The target is a 4Fe-4S ferredoxin iron-sulfur binding domain protein. Its site is a patch of short helices and loops that mixes charged and nonpolar side chains, and the binder is an antibody Fv. All structures and binding effects here are computed rather than measured.

Target sequence: MPKVLRADNMNKCLGCFTCMLTCAAVNHNNHNLAKSSIKVKTRGGLQSKFAATICVACKEPACAEACPTNALVKRPGGGVKLIEEKCIACEKCVSACIVGSIHMDYDRKIPIVCKHCGACVRMCPHNCLSMEEVSEQDDR

Starting design: VH: EVQLVESGGGLVQPGGSLRLSCAASGFTFSDYHMNWVRQAPGKGLEWVSWISYSGAVIYYADSVKGRFTISRDNAKNSLSLQMNSLRDEDTAVYYCARDPNKEHYDKMAVWGQGTTVTVSS VL: DIQMTQSPSSVSASVGDRVTITCRASQGNEDGLAWYQQKPGKAPKFLIYAASNLQSGVPSRFSGSGSGTDFTLTISSLQPEDFATYYCLQSGRDSETFGGGTKVEIK

Folding the sequences together gives this model.
């Protein structure tokens, strides 16, 4: 069963940012928060609440549809996988994402795209994030 | 043979509306992205809008955002441009143009012959 | 938005001349740079993709070059059928921008 990242409990987030550091380190070999696929930001105020921008694992991903070189291909269960050697750094996927979850790695000239690996979930000490099992119907 | 044929052009007053159509034949229309491009009399080419092969992704030029709506009907092999709140500067020949599917990055390789829109008092 | 500066706006030339047309984009991406030819009363004809790749059926006297923000279309030996207006196109993340055009006229 394929799994996808969910951010349903961000009301529990205290802003340690371990999820972003982990994502950058594990998936992008980098400790820069800008290289993380998940983005966690404060909503403001004294008792700030945090919001997460994540890839929502679209069944029909607009980012893949907009990609002119087929560098973004559908994953089983939703979302996309990047084929780096096909990417031409056109950034059309950034504009096409319906939730604004894709950002460019300007050093490598590729999009930063969530792999739905779950590393951020395992490292969150407050259970803000989860992995959801999803249907394989889109593979049909 | 691959063909794109525009229709629906005409004379319209400022503030009026017009709907353009582009009929596609000779290829699998639902496999291709589509553009509208216009050319004012004696002027250069200006891109207007783009729509993905399923219609899920749409872009507009800043000059037409909020006034023009691109759409497609893959069952009828047709592309449309609904133009509202027309202005004098929208006077142009309007072309539809086909973009390649995924294997090549050759923009607008197939064009129609165009349809003329005149916006005049 | 991408700004395109295409020059010259026109050129007078004779058959056999070498003609060079330039485009400068405010943001560079040679993979998204194309060239078109348009004759009066006709739709544009696609010539070159990704700055330097000739479309099938385009004569070899046409060539494209450039990278980053500066691009060139060259006609090595002008023929009578080449008198036309030429446009560059830069593909952006959510837009397409044509250059202003270059009219190549008989001298």
């Amino acid at each position: 069963m394929p799994k996808v990242l969910r951010a349903d409990n961000m009301n529990k987030c205290l802003g340690c940012f371990t999820c972003m550091l982990t994502c950058a380190a594990v998936n992008h070999n980098n400790h820069n928060l800008a290289k993380s696929s998940i983005k966690v930001k404060t909503r403001g105020g004294l008792q700030s609440k945090f919001a997460a921008t994540i890839c929502v694992a679209c069944k029909e991903p607009a980012c893949a549809e907009a990609c002119p070189t087929n560098a973004l291909v559908k994953r089983p269960g939703g979302g996309v996988k990047l084929i780096e050697e096909k990417c031409i750094a056109c950034e059309k996927c950034v504009s096409a994402c319906i939730v604004g979850s894709i950002h460019m790695d300007y050093d490598r000239k590729i999009p930063i795209v969530c792999k739905h690996c779950g590393a951020c979930v395992r490292m969150c000490p407050h259970n803000c994030l989860s992995m959801e099992e999803v249907s394989e119907q889109d593979d049909r | 043979e691959v063909q794109l044929v525009e229709s629906g052009g005409g004379l319209v007053q400022p503030g009026g509306s017009l709907r353009l159509s582009c009929a596609a034949s000779g290829f699998t229309f639902s496999d291709y992205h589509m553009n509208w491009v216009r050319q004012a009399p004696g002027k250069g080419l200006e891109w207007v809008s783009w729509i993905s092969y399923s219609g899920a992704v749409i872009y507009y030029a800043d000059s037409v955002k909020g006034r023009f709506t691109i759409s497609r009907d893959n069952a009828k092999n047709s592309l449309s441009l609904q133009m509202n709140s027309l202005r004098d500067e929208d006077t142009a020949v309007y072309y539809c143009a086909r973009d390649p599917n995924k294997e090549h990055y050759d923009k607008m390789a197939v064009w129609g012959q165009g349809t003329t829109v005149t916006v005049s008092s | 938005d991408i700004q395109m500066t295409q020059s010259p706006s026109s050129v007078s030339a004779s058959v056999g001349d070498r003609v060079t047309i330039t485009c400068r984009a405010s943001q560079g991406n040679e993979d998204g740079l194309a060239w078109y030819q348009q004759k009066p009363g006709k739709a544009p004809k696609f010539l070159i993709y990704a700055a330097s790749n000739l479309q099938s059926g385009v004569p070899s006297r046409f060539s494209g070059s450039g990278s980053g923000t500066d691009f060139t279309l060259t006609i090595s030996s002008l023929q009578p059928e080449d008198f036309a207006t030429y446009y560059c196109l830069q593909s952006g993340r959510d837009s397409e921008t044509f250059g202003g055009g270059t009219k190549v006229e008989i001298k």

Numbering is sequential along each chain and follows no antibody scheme. The site's helices contribute Ala62, Glu65, Lys92 and Val94 to Ala96, and its loops contribute Pro68 to Asn70 and Ile88 to Glu91. Each step mutates the best design so far and is compared with it.

Step 1 is heavy-chain His104Gln/light-chain Gly32Leu. The histidine grazes target Pro68, and the glycine has no lasting contact. Predicted binding moves upward, and both mutations are carried forward. Gln104 finds no steady partner, but Leu32 rests against target Ile88 and Cys90. Heavy-chain His33 and light-chain Asn29 also gain hydrogen bonds to the target backbone, at Glu65 and Ile88 respectively. Leucine plausibly covers nonpolar surface that glycine leaves exposed, though this step cannot separate the mutations.

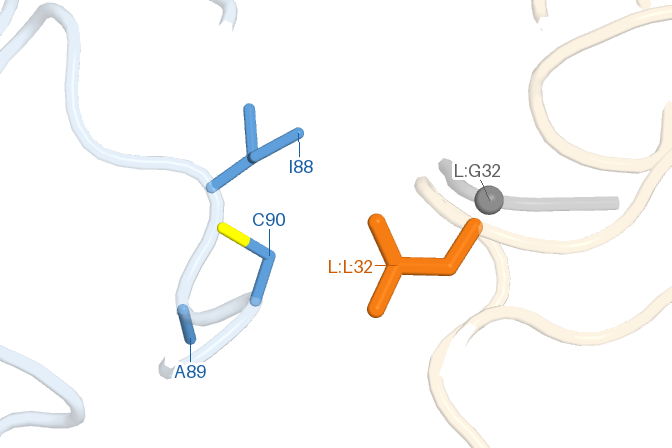
Light-chain Gly32Leu, with the old residue in gray, the new one in orange, and target Ile88, Ala89 and Cys90 in blue. Throughout, dashed lines are the polar contacts of just the one model drawn; only those that persist from model to model count as bonds in the text.

Step 2 is heavy-chain Ser52Lys/light-chain Glu96Tyr. The serine hydrogen-bonds to target Glu65, and the glutamate forms a salt bridge with target Lys92. The pair is predicted to underperform the best design so far by a wide margin and is dropped. No reliable bound structure emerges. Lysine may be too long for the serine's place despite complementing Glu65 in charge, but either mutation could be responsible.

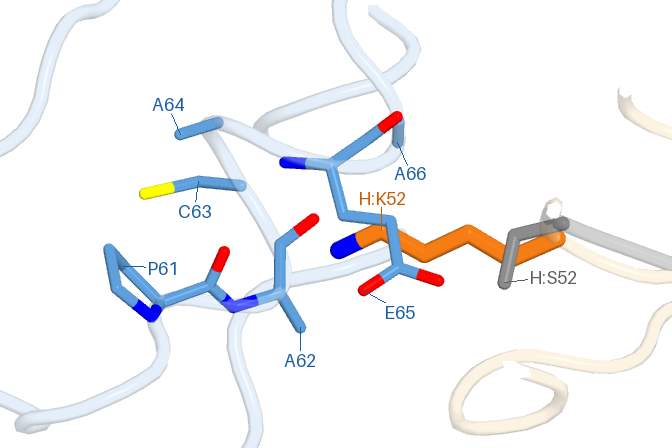
Heavy-chain Ser52Lys, laid onto the earlier design's pose, beside target Pro61 to Ala66.

Step 3 is heavy-chain Asn101Glu, at a CDR-H3 position without a steady target contact. In this variant, the modelled interaction is weakened, so asparagine stays. Glutamate finds no partner either, and light-chain Arg93 loses its packing against target Ser95. Contacts at the mutated position do not explain the decline.

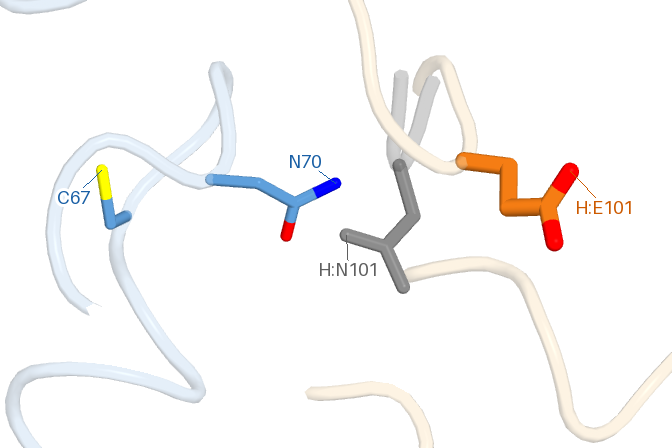
Heavy-chain Asn101Glu with target Cys67 and Asn70.

Step 4 is heavy-chain Tyr53Phe/light-chain Leu32Gly. The tyrosine lies against target Glu65, and the leucine against target Ile88 and Cys90. Predicted binding falls steeply, and neither mutation is kept. The complex cannot be modelled with confidence. Losing leucine's nonpolar contact is a likely cost, but the missing tyrosine hydroxyl may also matter.

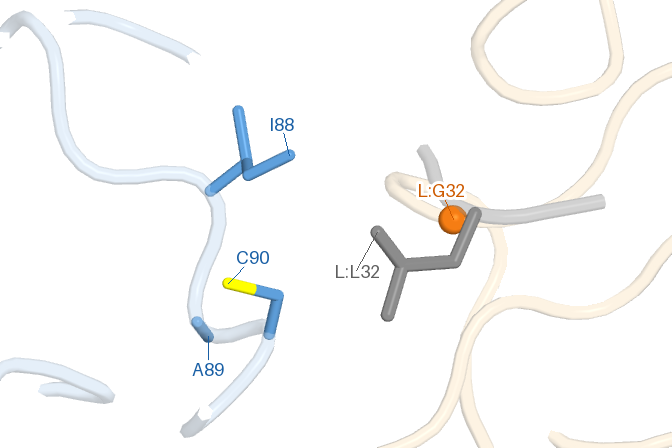
Light-chain Leu32Gly with target Ile88, Ala89 and Cys90.

Step 5 is heavy-chain Lys102Gln/light-chain Asp94Ser. The lysine brushes target Pro68 and Thr69, and the aspartate brushes target Ser95. The pair is expected to underperform the best design so far and is set aside. Gln102 now meets target Asn70, while Ser94 remains marginal. Light-chain Asn29 loses its bond to the target Ile88 backbone, and light-chain Arg93 its packing against Ser95. These indirect losses may outweigh the new contact.

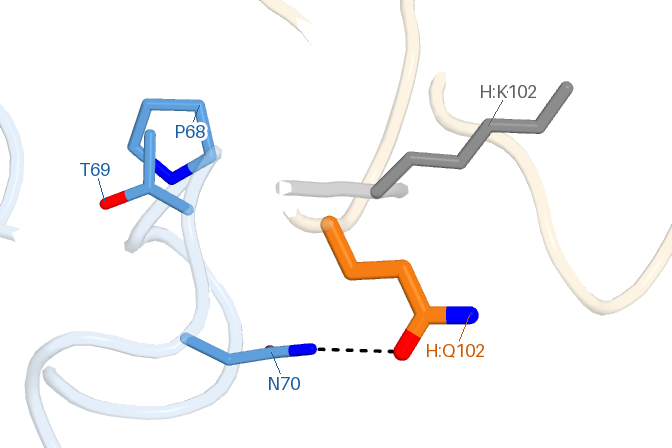
Heavy-chain Lys102Gln with target Pro68, Thr69 and Asn70.

Step 6 is heavy-chain Ser52Tyr, replacing the CDR-H2 serine that sits against target Glu65 and hydrogen-bonds to it. In this variant, the predicted interaction is greatly weakened, so serine stays. There is no trustworthy pose to inspect. Together with the lysine variant, this suggests that the position has room only for a small side chain.

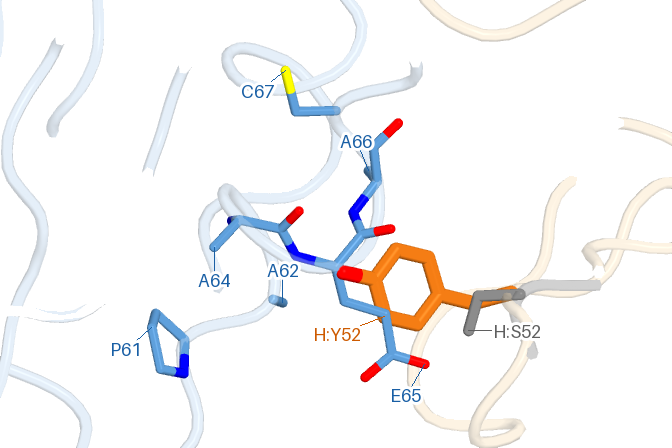
Heavy-chain Ser52Tyr, laid onto the earlier design's pose, near target Ala62, Ala64, Glu65 and Ala66.

Step 7 is light-chain Arg93Thr. This CDR-L3 arginine forms a salt bridge with target Glu91, lies along Val94 and Ser95, and hydrogen-bonds to target Tyr106. Computed binding moves sharply downward, and arginine is retained. The variant's placement is uncertain, but threonine presumably lacks both the charge to pair with Glu91 and the reach to span this surface.

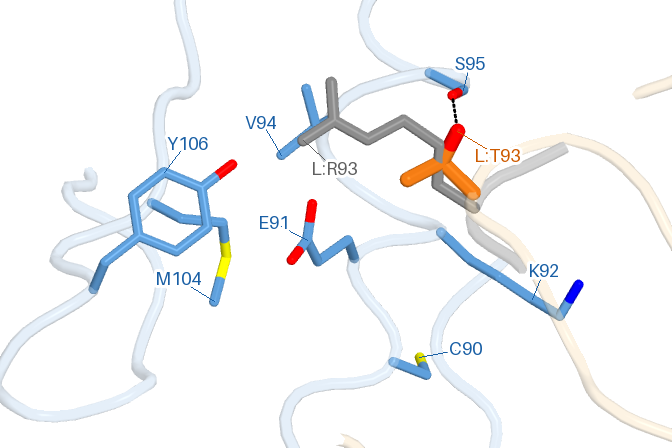
Light-chain Arg93Thr near target Glu91, Val94, Ser95 and Tyr106.

Step 8 is light-chain Glu96Ser, replacing the glutamate paired with target Lys92. It is predicted to outperform the best design so far and is carried forward. Ser96 has no steady contact, but light-chain Leu32 now touches Lys92, and heavy-chain Lys107 no longer sits near that like charge. Heavy-chain His33 and Tyr59 lose hydrogen bonds to the target backbone at Glu65 and Ala96. Less repulsion and added packing may more than repay the losses. A salt bridge can also be worth little overall, because its charges must shed water to pair.

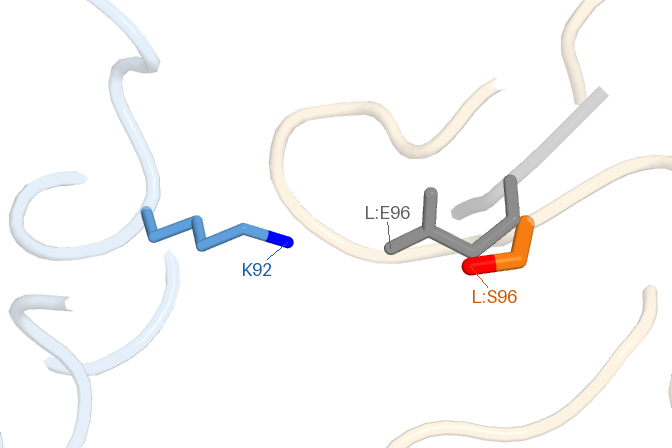
Light-chain Glu96Ser with target Lys92.

Step 9 is light-chain Asp31Tyr, where the CDR-L1 aspartate rests against target Ile88. In this variant, the modelled interaction is strengthened, and the mutation is kept. Tyr31 contacts the same isoleucine, while light-chain Leu32 loses touch with target Lys92. An aromatic ring probably suits the nonpolar Ile88 better than a carboxylate does.

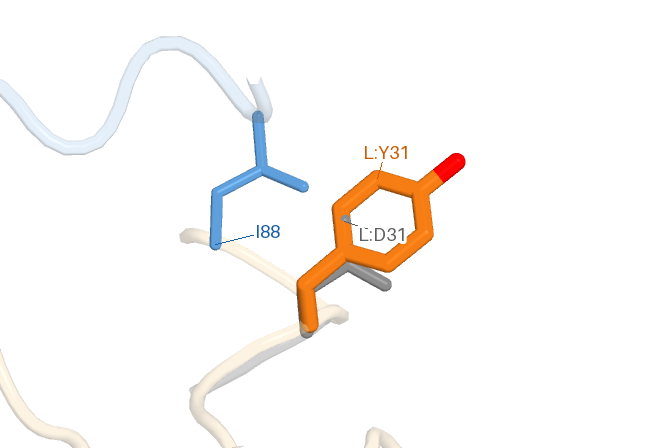
Light-chain Asp31Tyr with target Ile88.

Step 10 is heavy-chain Ser54Tyr/light-chain Arg93Val. The serine hydrogen-bonds to target Glu65 through backbone and side chain, while the arginine engages target Glu91, Val94 and Ser95. Predicted binding drops a long way, and the pair is discarded. Tyr54 lies against target Glu60 instead, and Val93 touches Glu91 without a salt bridge. Heavy-chain Tyr59 leaves Ser95, although light-chain Ser91 gains a hydrogen bond to target Lys92. Both mutations remove polar partners from target glutamates, so both may contribute.

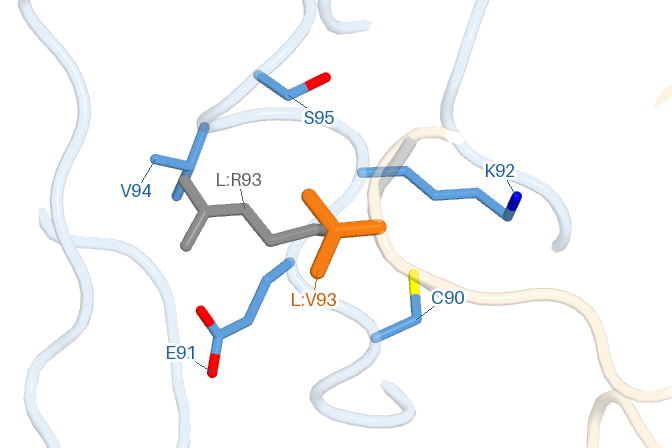
Light-chain Arg93Val near target Glu91, Val94 and Ser95.

Step 11 is heavy-chain Asn101Glu/Gln104His. The old residues only skim target Asn70 and Pro68, respectively. In predicted binding, the pair roughly matches the best design so far, which stays unchanged. Glu101 has no lasting contact, and His104 still skims Pro68, suggesting that both positions are peripheral.

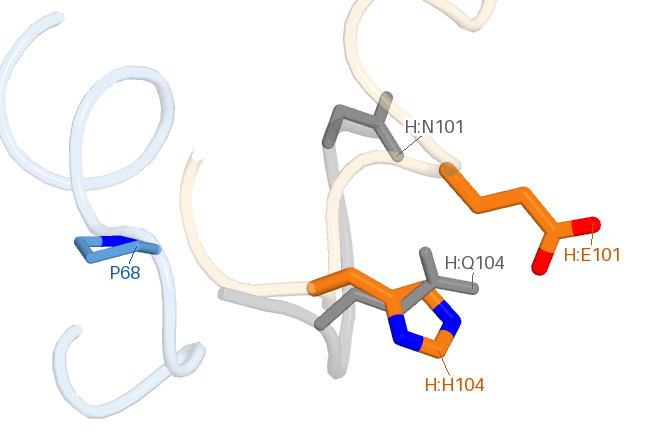
Heavy-chain Asn101Glu/Gln104His with target Pro68.

Step 12 is heavy-chain Gln104His alone, where glutamine grazes target Pro68. In this variant, the computed interaction is essentially preserved, and glutamine stays. Histidine sits more fully against the proline without evident benefit. Since this reversal costs little, the gain in step 1 probably owes more to light-chain Leu32.

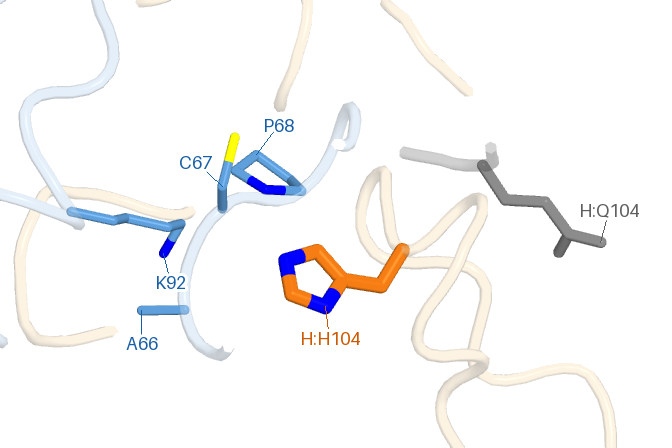
Heavy-chain Gln104His, with the old binder laid onto the new pose, near target Ala66, Cys67, Pro68 and Lys92.

Step 13 is heavy-chain Asn101Glu alone, with the asparagine now lightly touching target Asn70. Predicted binding shows no clear movement, and the mutation is not kept. Glutamate again finds no steady partner. Its penalty in step 3 apparently depends on the surrounding design.

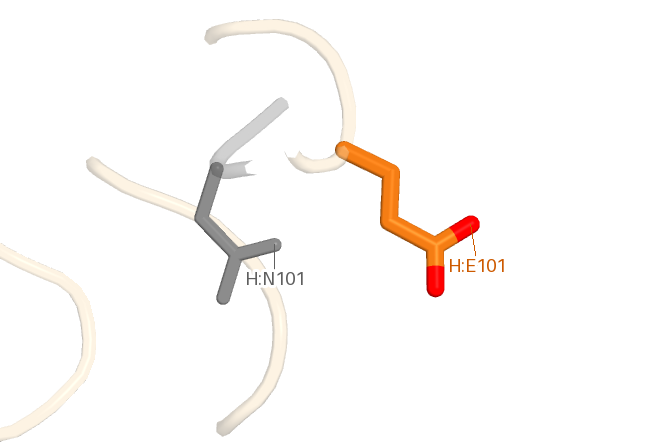
Heavy-chain Asn101Glu, with no target residue close enough to be drawn.

Step 14 is heavy-chain Ala56Ser/Gln104Tyr. The alanine makes slight contact with target Glu65, as the glutamine does with target Pro68. The pair is predicted to be about level with the best design so far and is not adopted. Ser56 hydrogen-bonds to Glu65, and Tyr104 spreads across target Pro68, Thr69 and Ile88. These added contacts may only offset the cost of desolvating and ordering the side chains.

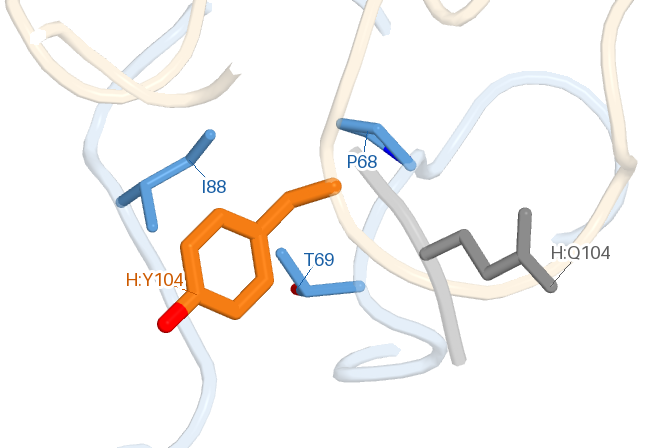
Heavy-chain Gln104Tyr, with the old binder laid onto the new pose, near target Pro68, Thr69 and Ile88.

Step 15 is light-chain Asn29Asp, where asparagine hydrogen-bonds to the backbone of target Ile88. In this variant, the predicted interaction is weakened, so asparagine stays. Aspartate only brushes Ile88. The likely reason is that an amide can donate a hydrogen bond to a backbone carbonyl, whereas a similarly sized carboxylate cannot.

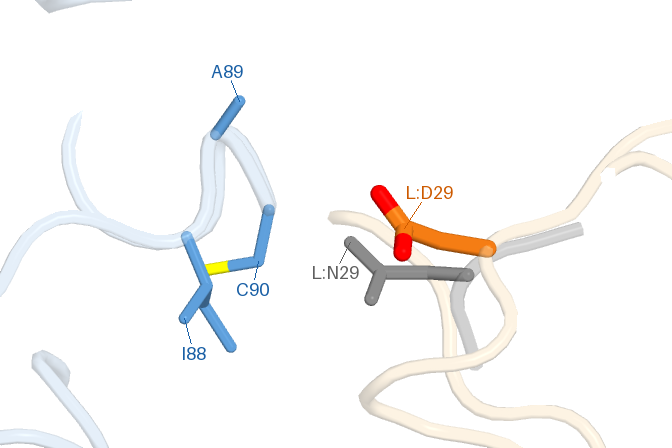
Light-chain Asn29Asp with target Ile88, Ala89 and Cys90.

The best design overall is that of step 9, carrying heavy-chain His104Gln and light-chain Asp31Tyr/Gly32Leu/Glu96Ser. It is predicted to bind far better than the start, and its interface is modelled with confidence.

Final design: VH: EVQLVESGGGLVQPGGSLRLSCAASGFTFSDYHMNWVRQAPGKGLEWVSWISYSGAVIYYADSVKGRFTISRDNAKNSLSLQMNSLRDEDTAVYYCARDPNKEQYDKMAVWGQGTTVTVSS VL: DIQMTQSPSSVSASVGDRVTITCRASQGNEYLLAWYQQKPGKAPKFLIYAASNLQSGVPSRFSGSGSGTDFTLTISSLQPEDFATYYCLQSGRDSSTFGGGTKVEIK

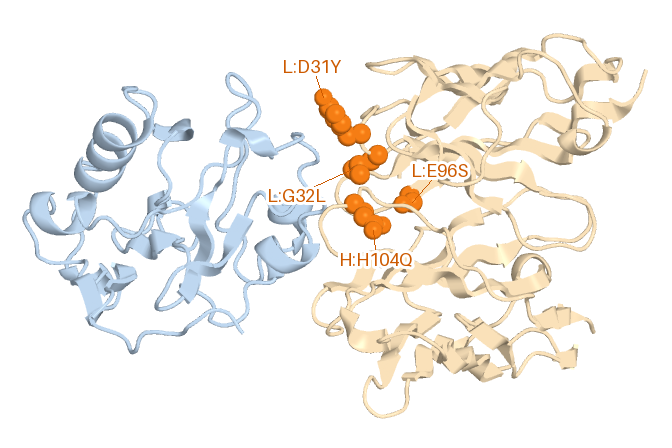
The final complex, with the target pale blue, the binder pale orange, and side chains that differ from the start as orange spheres.

For this target, the predictions favor small hydrogen-bonding serines at heavy-chain 52 and 54 around target Glu65, with heavy-chain Tyr53 alongside. They favor a long, positive arginine at light-chain 93 for target Glu91. Around target Ile88, they favor an aromatic ring at light-chain 31, a nonpolar leucine at 32 and a hydrogen-bond donor at 29. Heavy-chain Val57, Tyr59 and Tyr105 add packing, and heavy-chain Asp106 pairs with target Lys92, though no step tests these residues. Light-chain 96 fares better as a small, neutral serine than as glutamate, while heavy-chain 104 tolerates several side chains. The predictions argue against bulk in place of the serines at Glu65, short uncharged replacements for the arginine, and carboxylates facing Ile88.